The target is 50S ribosomal protein L30 from a Candidatus Woesearchaeota archaeon.

Target sequence (residues cited without a prefix): MMAKKITKDVSAEIKGLLKEGKLVIGTSSVLKGLRSGRISRVFVSSNCPADVKEDIDNYSKLAGAEIVQLKYPNEELGDMCKKPFSISVLGVSKE

Starting antibody Fv (heavy chain H: and light chain L:, each numbered sequentially): VH: QVQLVQSGAEVKKPGSSVKVSCKASGGTFNSGIIHWVRQAPGQGLEWIGRINLSSGVTNYNQKFKGRATITADKSTSTAYMELSSLRSEDTAVYYCARRQFSFEVDKEYWGQGTLVTVSS VL: QIQLTQSPSSLSASVGDRVTITCSASSSLDYIYWYQQKPGKAPKAWIYYTDILESGVPSRFSGSGSGTDYTLTISSLQPEDFATYYCQQKSSIPNTFGGGTKVEIK

The predicted pose of the binder on its target:
């Protein structure tokens, strides 16, 4: 049980959220959810386009949502979410 | 209230350089991305490059092969685009564009454009 | 670089018509941006992240699509909608625009 709370497995968390139906997929959907206060956390890929990253940072700050910078590129996030496309931004639905 | 105001039209000779300014007002200038785009007469839009105001990082369309230089001066809230070794095909309207974000404003703004005419 | 191909390049339509403009990307994208431009004026941002309308854009406009295929739709064309529409991607350097679609009155 060494470093359990420090070295979190984000891949398992994302896959768990996907199974629970709590994962919001894609930049447009996440931005809409942030504007309406329905998102608590945002995951951002390592290669998220700069304009997208800036917008997500601003909206998350205003919404009080946590930002999690991932080390995974958007291609890998697409694979994790079982999508045929790359995913730069994921959100966690509050309910 | 939020505006991007560009420098006036210029007439240039081939081989010279032009530096177009883009002054931001009505908002902050410490973060965000400024894009530069041009449009030749009767033609579509062409991306030149961008600058991230917080990091200073620039990215360019390789088509310009190091002829384009984008800078910003935070003390005057002004971005600049310099294009060197001008050719007749560089005749275009040059635009700056920026997204301004706040509780009151969430919109992409474009400058009015700067006509650069390159003629011998 | 990623090419964006707009179709049609121009169209003529009557007030009240439904108009659909397509933008096809040479590689898969997450989203697209749309711009409206009238003669002699700067482009205006119109739709961002595929389907979010900019402030002040009438609700008769909509955007959709995913992957390589995106659309802008005007449900009932109005006189003020006659303009050229451009799509843009910002996912890859260089950022690229489509060639434009000119919407004209019939």
């Amino acid at each position: 049980m060494m470093a359990k709370k420090i070295t979190k497995d984000v891949s398992a968390e994302i896959k768990g959220l996907l199974k629970e139906g709590k994962l919001v997929i894609g930049t447009s959907s996440v931005l809409k959810g942030l504007r309406s206060g329905r998102i608590s956390r945002v995951f951002v890929s390592s290669n998220c386009p700069a304009d997208v990253k800036e917008d997500i940072d601003n909206y998350s700050k205003l919404a009080g949502a946590e930002i999690v910078q991932l080390k995974y590129p958007n291609e890998e996030l697409g694979d994790m979410c079982k999508k045929p496309f790359s995913i730069s931004v994921l959100g966690v639905s509050k309910e | 209230q939020v505006q991007l105001v560009q420098s006036g039209a210029e007439v240039k000779k081939p081989g010279s350089s032009v530096k177009v300014s883009c002054k931001a007002s009505g908002g902050t200038f410490n973060s965000g991305i400024i894009h530069w785009v041009r449009q030749a007469p009767g033609q579509g839009l062409e991306w030149i490059g961008r600058i991230n105001l917080s990091s200073g990082v620039t990215n360019y369309n390789q088509k310009f092969k190091g002829r384009a230089t984008i800078t910003a001066d935070k003390s005057t809230s002004t971005a600049y685009m310099e294009l060197s070794s001008l050719r007749s095909e560089d005749t275009a309207v040059y635009y700056c564009a920026r997204r301004q974000f706040s509780f009151e404003v969430d919109k992409e703004y474009w400058g009015q454009g700067t006509l650069v005419t390159v003629s011998s | 670089q990623i090419q964006l191909t707009q179709s049609p390049s121009s169209l003529s339509a009557s007030v009240g018509d439904r108009v659909t403009i397509t933008c096809s990307a040479s590689s898969s994208l997450d989203y697209i941006y749309w711009y409206q431009q009238k003669p002699g004026k700067a482009p205006k941002a119109w739709i961002y992240y595929t389907d979010i309308l900019e402030s002040g854009v009438p609700s008769r406009f909509s955007g959709s699509g995913s992957g390589t295929d995106y659309t802008l739709t005007i449900s009932s064309l109005q006189p003020e909608d006659f303009a050229t529409y451009y799509c843009q991607q910002k996912s890859s350097i260089p950022n690229t625009f489509g060639g434009g679609t000119k919407v004209e009155i019939k």

All structures and outcomes here are computed predictions, not experimental measurements.

What happens on changing H:arginine 99 to lysine? The arginine, in CDR-H3, only grazes target Asp55. The candidate ranks lower, so the starting sequence remains the working design. No reliable pose emerges, but since the charge is preserved, arginine's reach or its guanidinium group may matter.

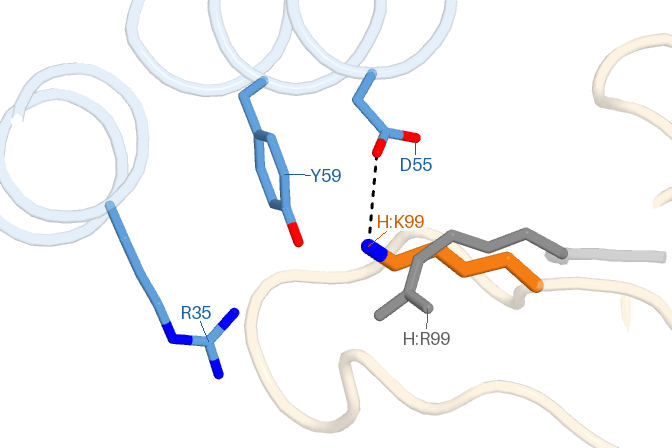
H:arginine 99 to lysine, with the old side chain gray, the new one orange, and target Arg35, Asp55 and Tyr59 blue. Throughout, dashed lines are the polar contacts of just the one model drawn; the discussion ignores those that don't recur across predictions.

How does L:aspartate 30 to glutamate fare? This CDR-L1 aspartate hydrogen-bonds to target Ser88. The modelled interaction gets much stronger, and the candidate becomes the working design. L:Glu30 hydrogen-bonds to Thr27 and to the side chain and backbone of Ser88, and rests against Ile87 and Ser88. The extra methylene probably brings the carboxylate within reach of these partners, outweighing the loss of a backbone hydrogen bond from L:Tyr49 to Ser28.

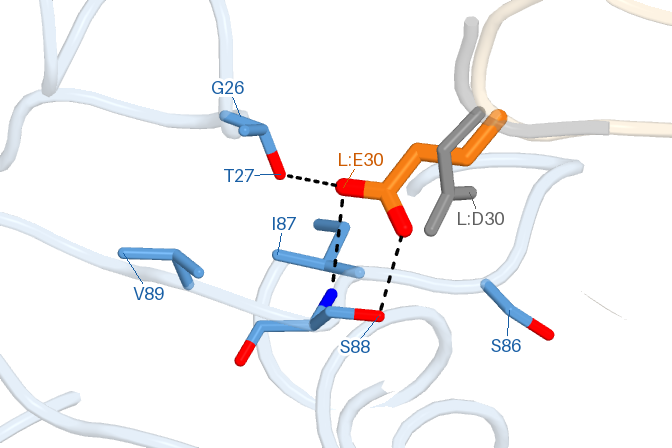
L:aspartate 30 to glutamate, with target Thr27, Ser86, Ile87 and Ser88.

What comes of changing H:serine 31 to methionine? The serine, in CDR-H1, has marginal contact with target Glu54. This candidate is expected to be a weaker binder and is set aside. Methionine merely brushes Glu54, Asn58 and Lys61, a polar patch that probably offers a hydrophobic side chain little shelter.

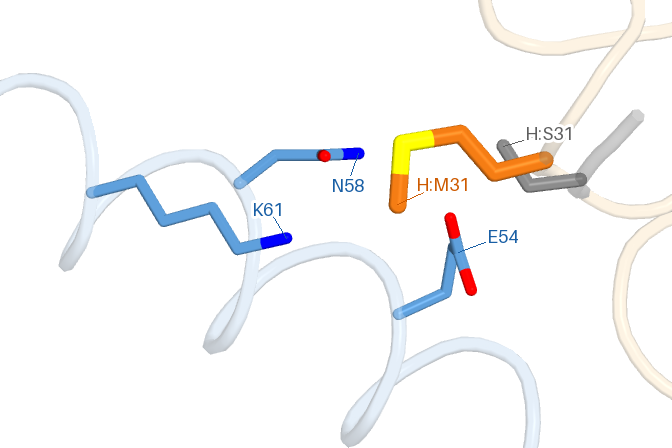
H:serine 31 to methionine, beside target Glu54, Asn58 and Lys61.

What if H:glycine 32 to asparagine is paired with H:asparagine 52 to isoleucine? The glycine's backbone hydrogen-bonds to target Glu54, while H:Asn52, in CDR-H2, has no consistent partner. The modelled interface improves, and both substitutions are carried forward. H:Asn32 keeps the backbone bond, and H:Ile52 just reaches Ala50. Nearby, H:Ile33 gains packing against Glu54, and H:Phe101 trades Leu62 for Glu54 and Asp55. The loops may sit better against this target helix, though neither substitution can be credited alone.

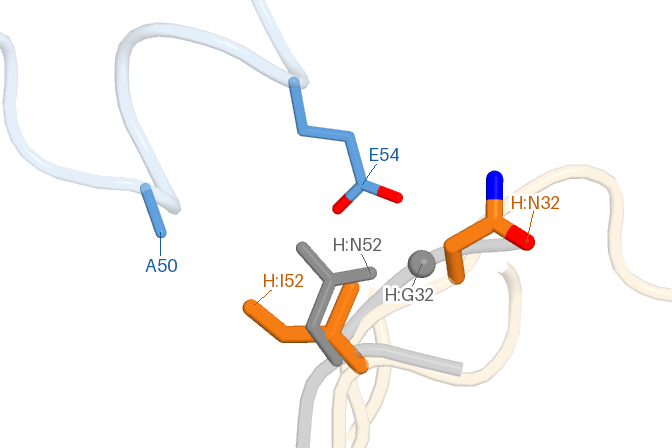
H:glycine 32 to asparagine and H:asparagine 52 to isoleucine, with target Ala50 and Glu54.

What is the joint effect of H:isoleucine 52 to aspartate and H:phenylalanine 101 to glycine? The isoleucine skims target Ala50, and the CDR-H3 phenylalanine lies against Glu54, Asp55, Asn58 and Tyr59. The candidate ranks about level, and the working design stands. H:Asp52 finds no lasting contact, H:Gly101 only grazes Asn58, and H:Ser31 gains a hydrogen bond to Glu54. The ring may contribute less than its contacts suggest, although the two substitutions could offset each other.

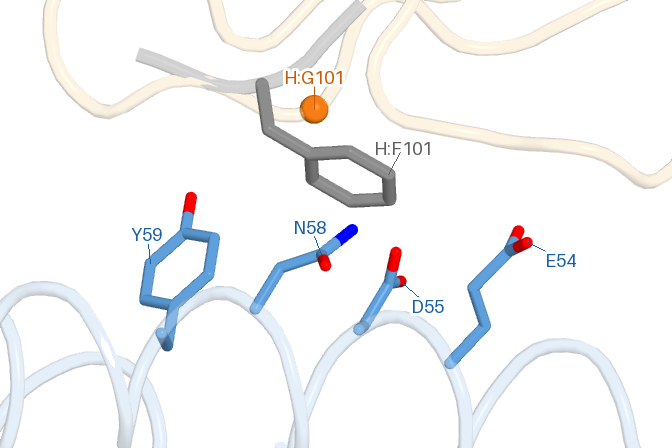
H:phenylalanine 101 to glycine, with target Glu54, Asp55, Asn58 and Tyr59.

How does the design respond to L:lysine 90 to glutamate? This CDR-L3 lysine sits against target Asp51. The modelled interface deteriorates sharply, and lysine is retained. The candidate cannot be placed with confidence, but a likely cause is repulsion between the new carboxylate and the target's aspartate.

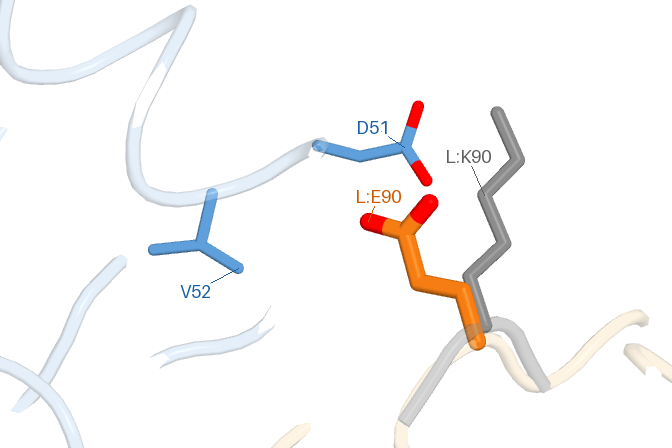
L:lysine 90 to glutamate, overlaid on the working design's pose, with target Asp51 and Val52.

What does H:serine 102 to asparagine do? The serine, in CDR-H3, lightly touches target Arg35 and Tyr59. The modelled interaction is essentially unchanged, and the substitution is not kept. Asparagine makes no persistent contact, which suggests that this side chain lies outside the binding surface.

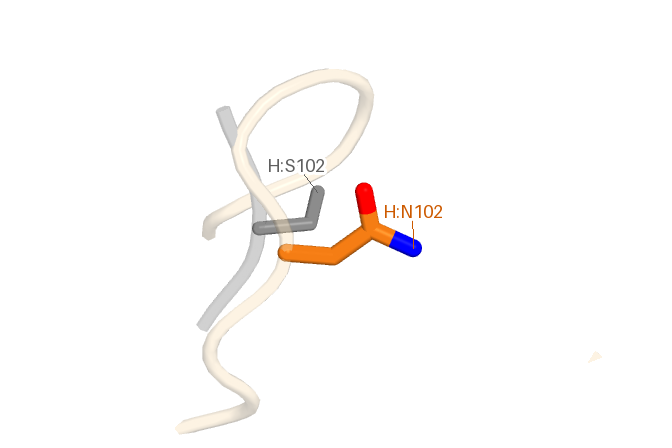
H:serine 102 to asparagine, with no target residue near enough to draw.

What follows from changing L:aspartate 51 to alanine? In CDR-L2, this aspartate hydrogen-bonds to target Ser28 and forms a salt bridge with Lys32. The candidate ranks far lower and is dropped. Alanine scarcely reaches either residue, though L:Tyr49 regains its backbone bond to Ser28. That apparently cannot replace a carboxylate that both accepts a hydrogen bond and pairs with a positive charge.

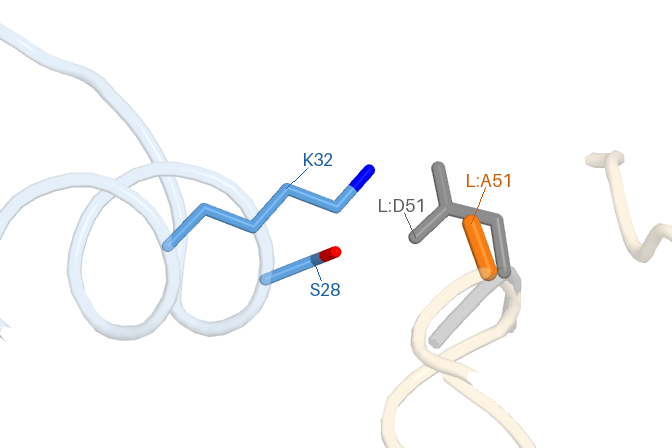
L:aspartate 51 to alanine, beside target Ser28 and Lys32.

Where does H:serine 102 to threonine rank? The serine, as before, sits at the fringe of target Arg35 and Tyr59. The candidate comes out about even with the working design, which stays in place. Like asparagine, threonine has no regular target partner, so small polar residues seem interchangeable here.

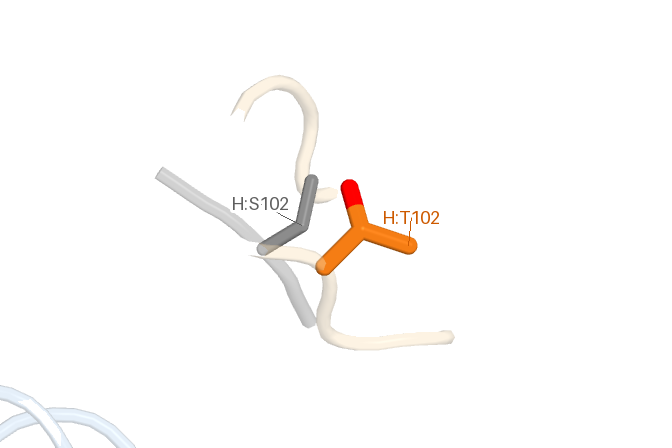
H:serine 102 to threonine, with no target residue in drawing range.

What happens when H:serine 31 to valine accompanies H:arginine 99 to serine? H:Ser31 brushes target Glu54, and in the working design H:Arg99 now forms a salt bridge with Asp55. A much weaker binder is expected, and neither substitution is kept. There is no dependable pose to inspect. Losing the salt bridge is a plausible cause, in keeping with the earlier sensitivity to lysine, but valine may share the blame.

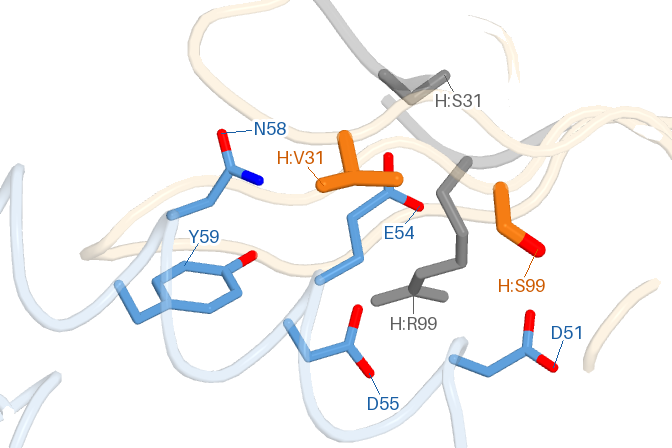
H:serine 31 to valine and H:arginine 99 to serine, overlaid on the working design's pose, with target Asp51, Glu54, Asp55, Asn58 and Tyr59.

How does H:histidine 35 to lysine compare? The CDR-H1 histidine hydrogen-bonds to target Asp51. The ranking hardly moves, and histidine stays. Lysine makes no stable target contact despite its complementary charge. The histidine's bond may be dispensable because other binder residues also engage that aspartate.

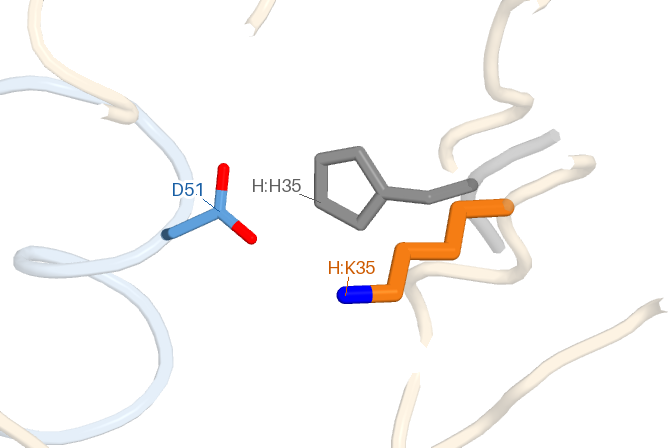
H:histidine 35 to lysine, near target Asp51.

What results from H:asparagine 32 to alanine? The asparagine hydrogen-bonds to target Glu54 through its backbone. Predicted binding is about the same, so the working design is unchanged. Alanine touches Glu54 only faintly, and H:Phe101 no longer packs against that residue. Neither these contacts nor the asparagine's amide appears essential in this setting.

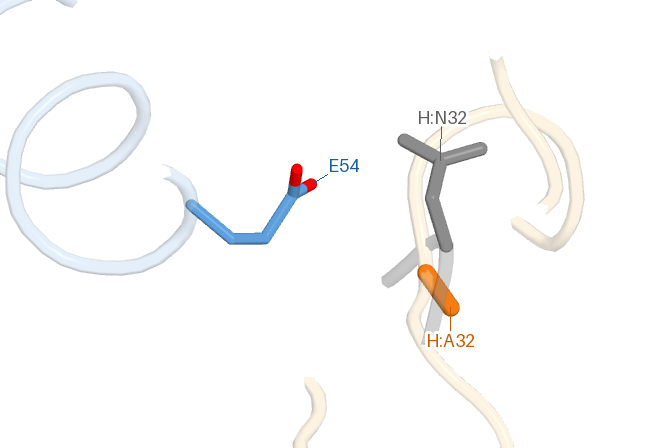
H:asparagine 32 to alanine, beside target Glu54.

What is the effect of H:phenylalanine 101 to serine? The ring lies across target Glu54, Asp55, Asn58 and Tyr59. The candidate ranks higher and takes over as the working design. H:Ser101 hydrogen-bonds to Asp55 while still fitting against Asn58 and Tyr59. In addition, the H:Asn30 backbone bonds to Asn58, and H:Arg99 packs against Asp55. A small hydroxyl probably suits this polar surface, offering a side-chain hydrogen bond that neither phenylalanine nor glycine can make.

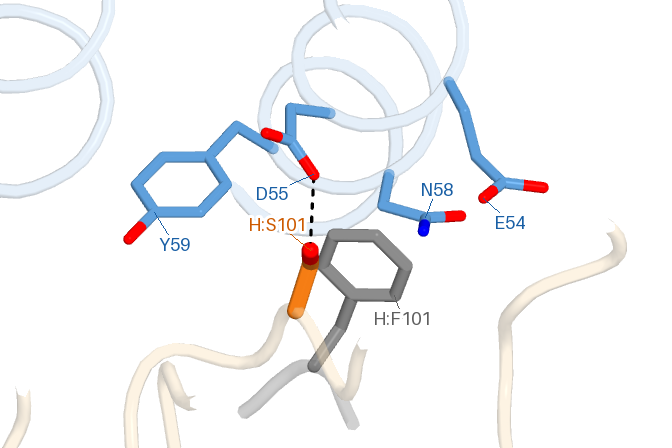
H:phenylalanine 101 to serine, with target Glu54, Asp55, Asn58 and Tyr59.

How does H:phenylalanine 103 to glutamine turn out? This CDR-H3 residue nestles among target Arg35, Tyr59, Leu62 and Ala63, and its backbone hydrogen-bonds to Arg35. The modelled interaction gets much weaker, so phenylalanine remains. Glutamine keeps only a glancing contact with Leu62. Although H:Asn32 gains a hydrogen bond to Glu54, the contacts newly gained with H:Ser101 disappear. The ring probably fills a largely hydrophobic patch and steadies the surrounding loop.

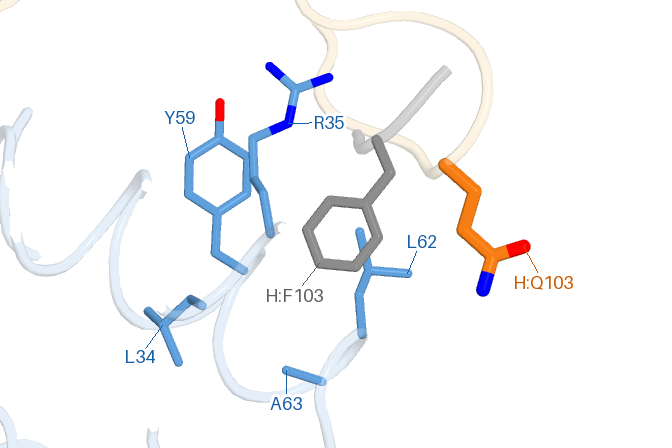
H:phenylalanine 103 to glutamine, with target Leu34, Arg35, Tyr59, Leu62 and Ala63.

What about L:tyrosine 49 to asparagine? The CDR-L2 tyrosine packs against target Thr27, Ser28, Leu31, Val52 and Asp55, and hydrogen-bonds to Asp55 and the backbone of target Asp51. The candidate is expected to be a far weaker binder and is discarded. Its pose is uncertain, but asparagine is presumably too short to cover that surface and reach the partners of the tyrosine hydroxyl.

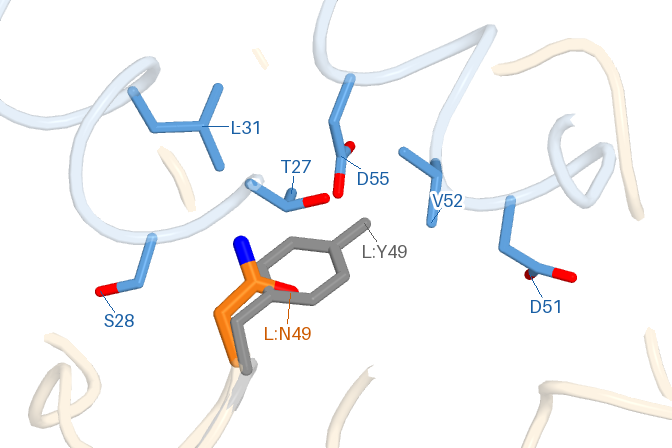
L:tyrosine 49 to asparagine, overlaid on the working design's pose, with target Thr27, Ser28, Leu31, Asp51, Val52 and Asp55.

What does changing H:asparagine 30 to arginine bring? This CDR-H1 residue hydrogen-bonds through its backbone to target Asn58. The modelled interface deteriorates, and asparagine is kept. Arginine loses that bond and only skims Glu54. Also lost are the packing of H:Arg99 on Asp55 and of H:Ser101 on Asn58, and the backbone bond from H:Phe103 to Arg35. Hydrogen bonds appear from H:Ser31 to Glu54, the H:Ser102 backbone to Tyr59, and L:Glu30 to Thr27, but they seem not to repay the disturbance.

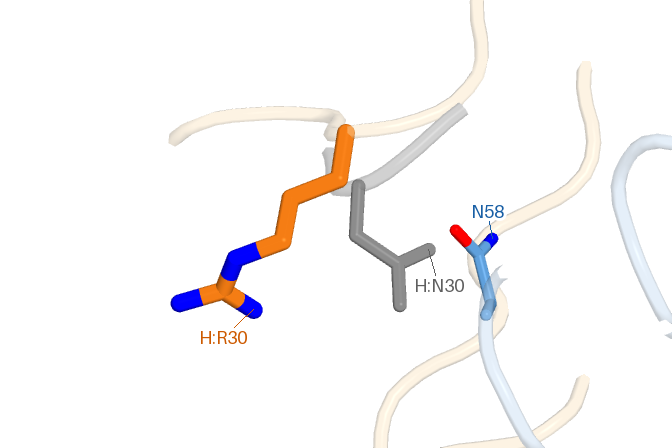
H:asparagine 30 to arginine, near target Asn58.

The best design overall ranks far higher than the start. It combines L:aspartate 30 to glutamate, H:glycine 32 to asparagine, H:asparagine 52 to isoleucine and H:phenylalanine 101 to serine.

Its sequence: VH: QVQLVQSGAEVKKPGSSVKVSCKASGGTFNSNIIHWVRQAPGQGLEWIGRIILSSGVTNYNQKFKGRATITADKSTSTAYMELSSLRSEDTAVYYCARRQSSFEVDKEYWGQGTLVTVSS VL: QIQLTQSPSSLSASVGDRVTITCSASSSLEYIYWYQQKPGKAPKAWIYYTDILESGVPSRFSGSGSGTDYTLTISSLQPEDFATYYCQQKSSIPNTFGGGTKVEIK

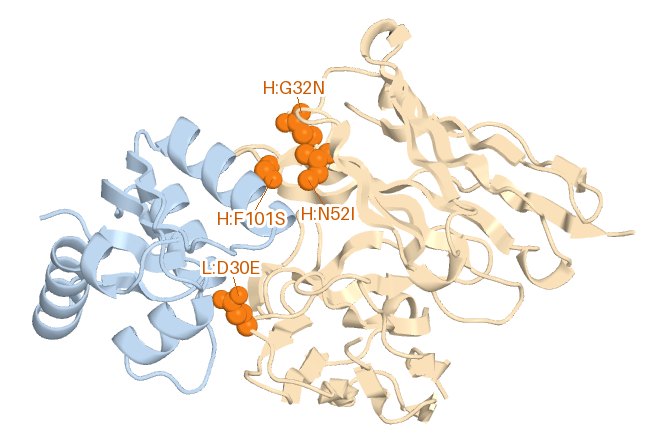
The whole final complex, with the target pale blue, the binder pale orange, and side chains that differ from the start as orange spheres.

For this target, the predictions favor aromatic residues where the surface has hydrophobic character: L:Tyr49 against Leu31 and Val52, and H:Phe103 against Tyr59, Leu62 and Ala63. Around these they favor complementary charges, with H:Arg99 at target Asp55, L:Lys90 at target Asp51, and L:Asp51 at target Lys32. H:Arg50 also forms a salt bridge with target Asp51, while H:Ile33 and L:Ile52 add packing, though these positions are not varied here. Polar side chains do best when their size fits, as with the longer glutamate at L:30 reaching Ser88 and the small serine at H:101 bonding to Asp55. H:Asn32 and H:Ile52 are favored as a pair, with neither shown to be essential, and H:35 and H:102 tolerate the replacements tried.

The predictions disfavor swapping L:Tyr49 or H:Phe103 for an amide, removing the carboxylate at L:51, reversing the charge at L:90, and replacing H:Arg99, even with lysine. They also argue against long side chains such as arginine at H:30 or methionine at H:31, which find little to grip.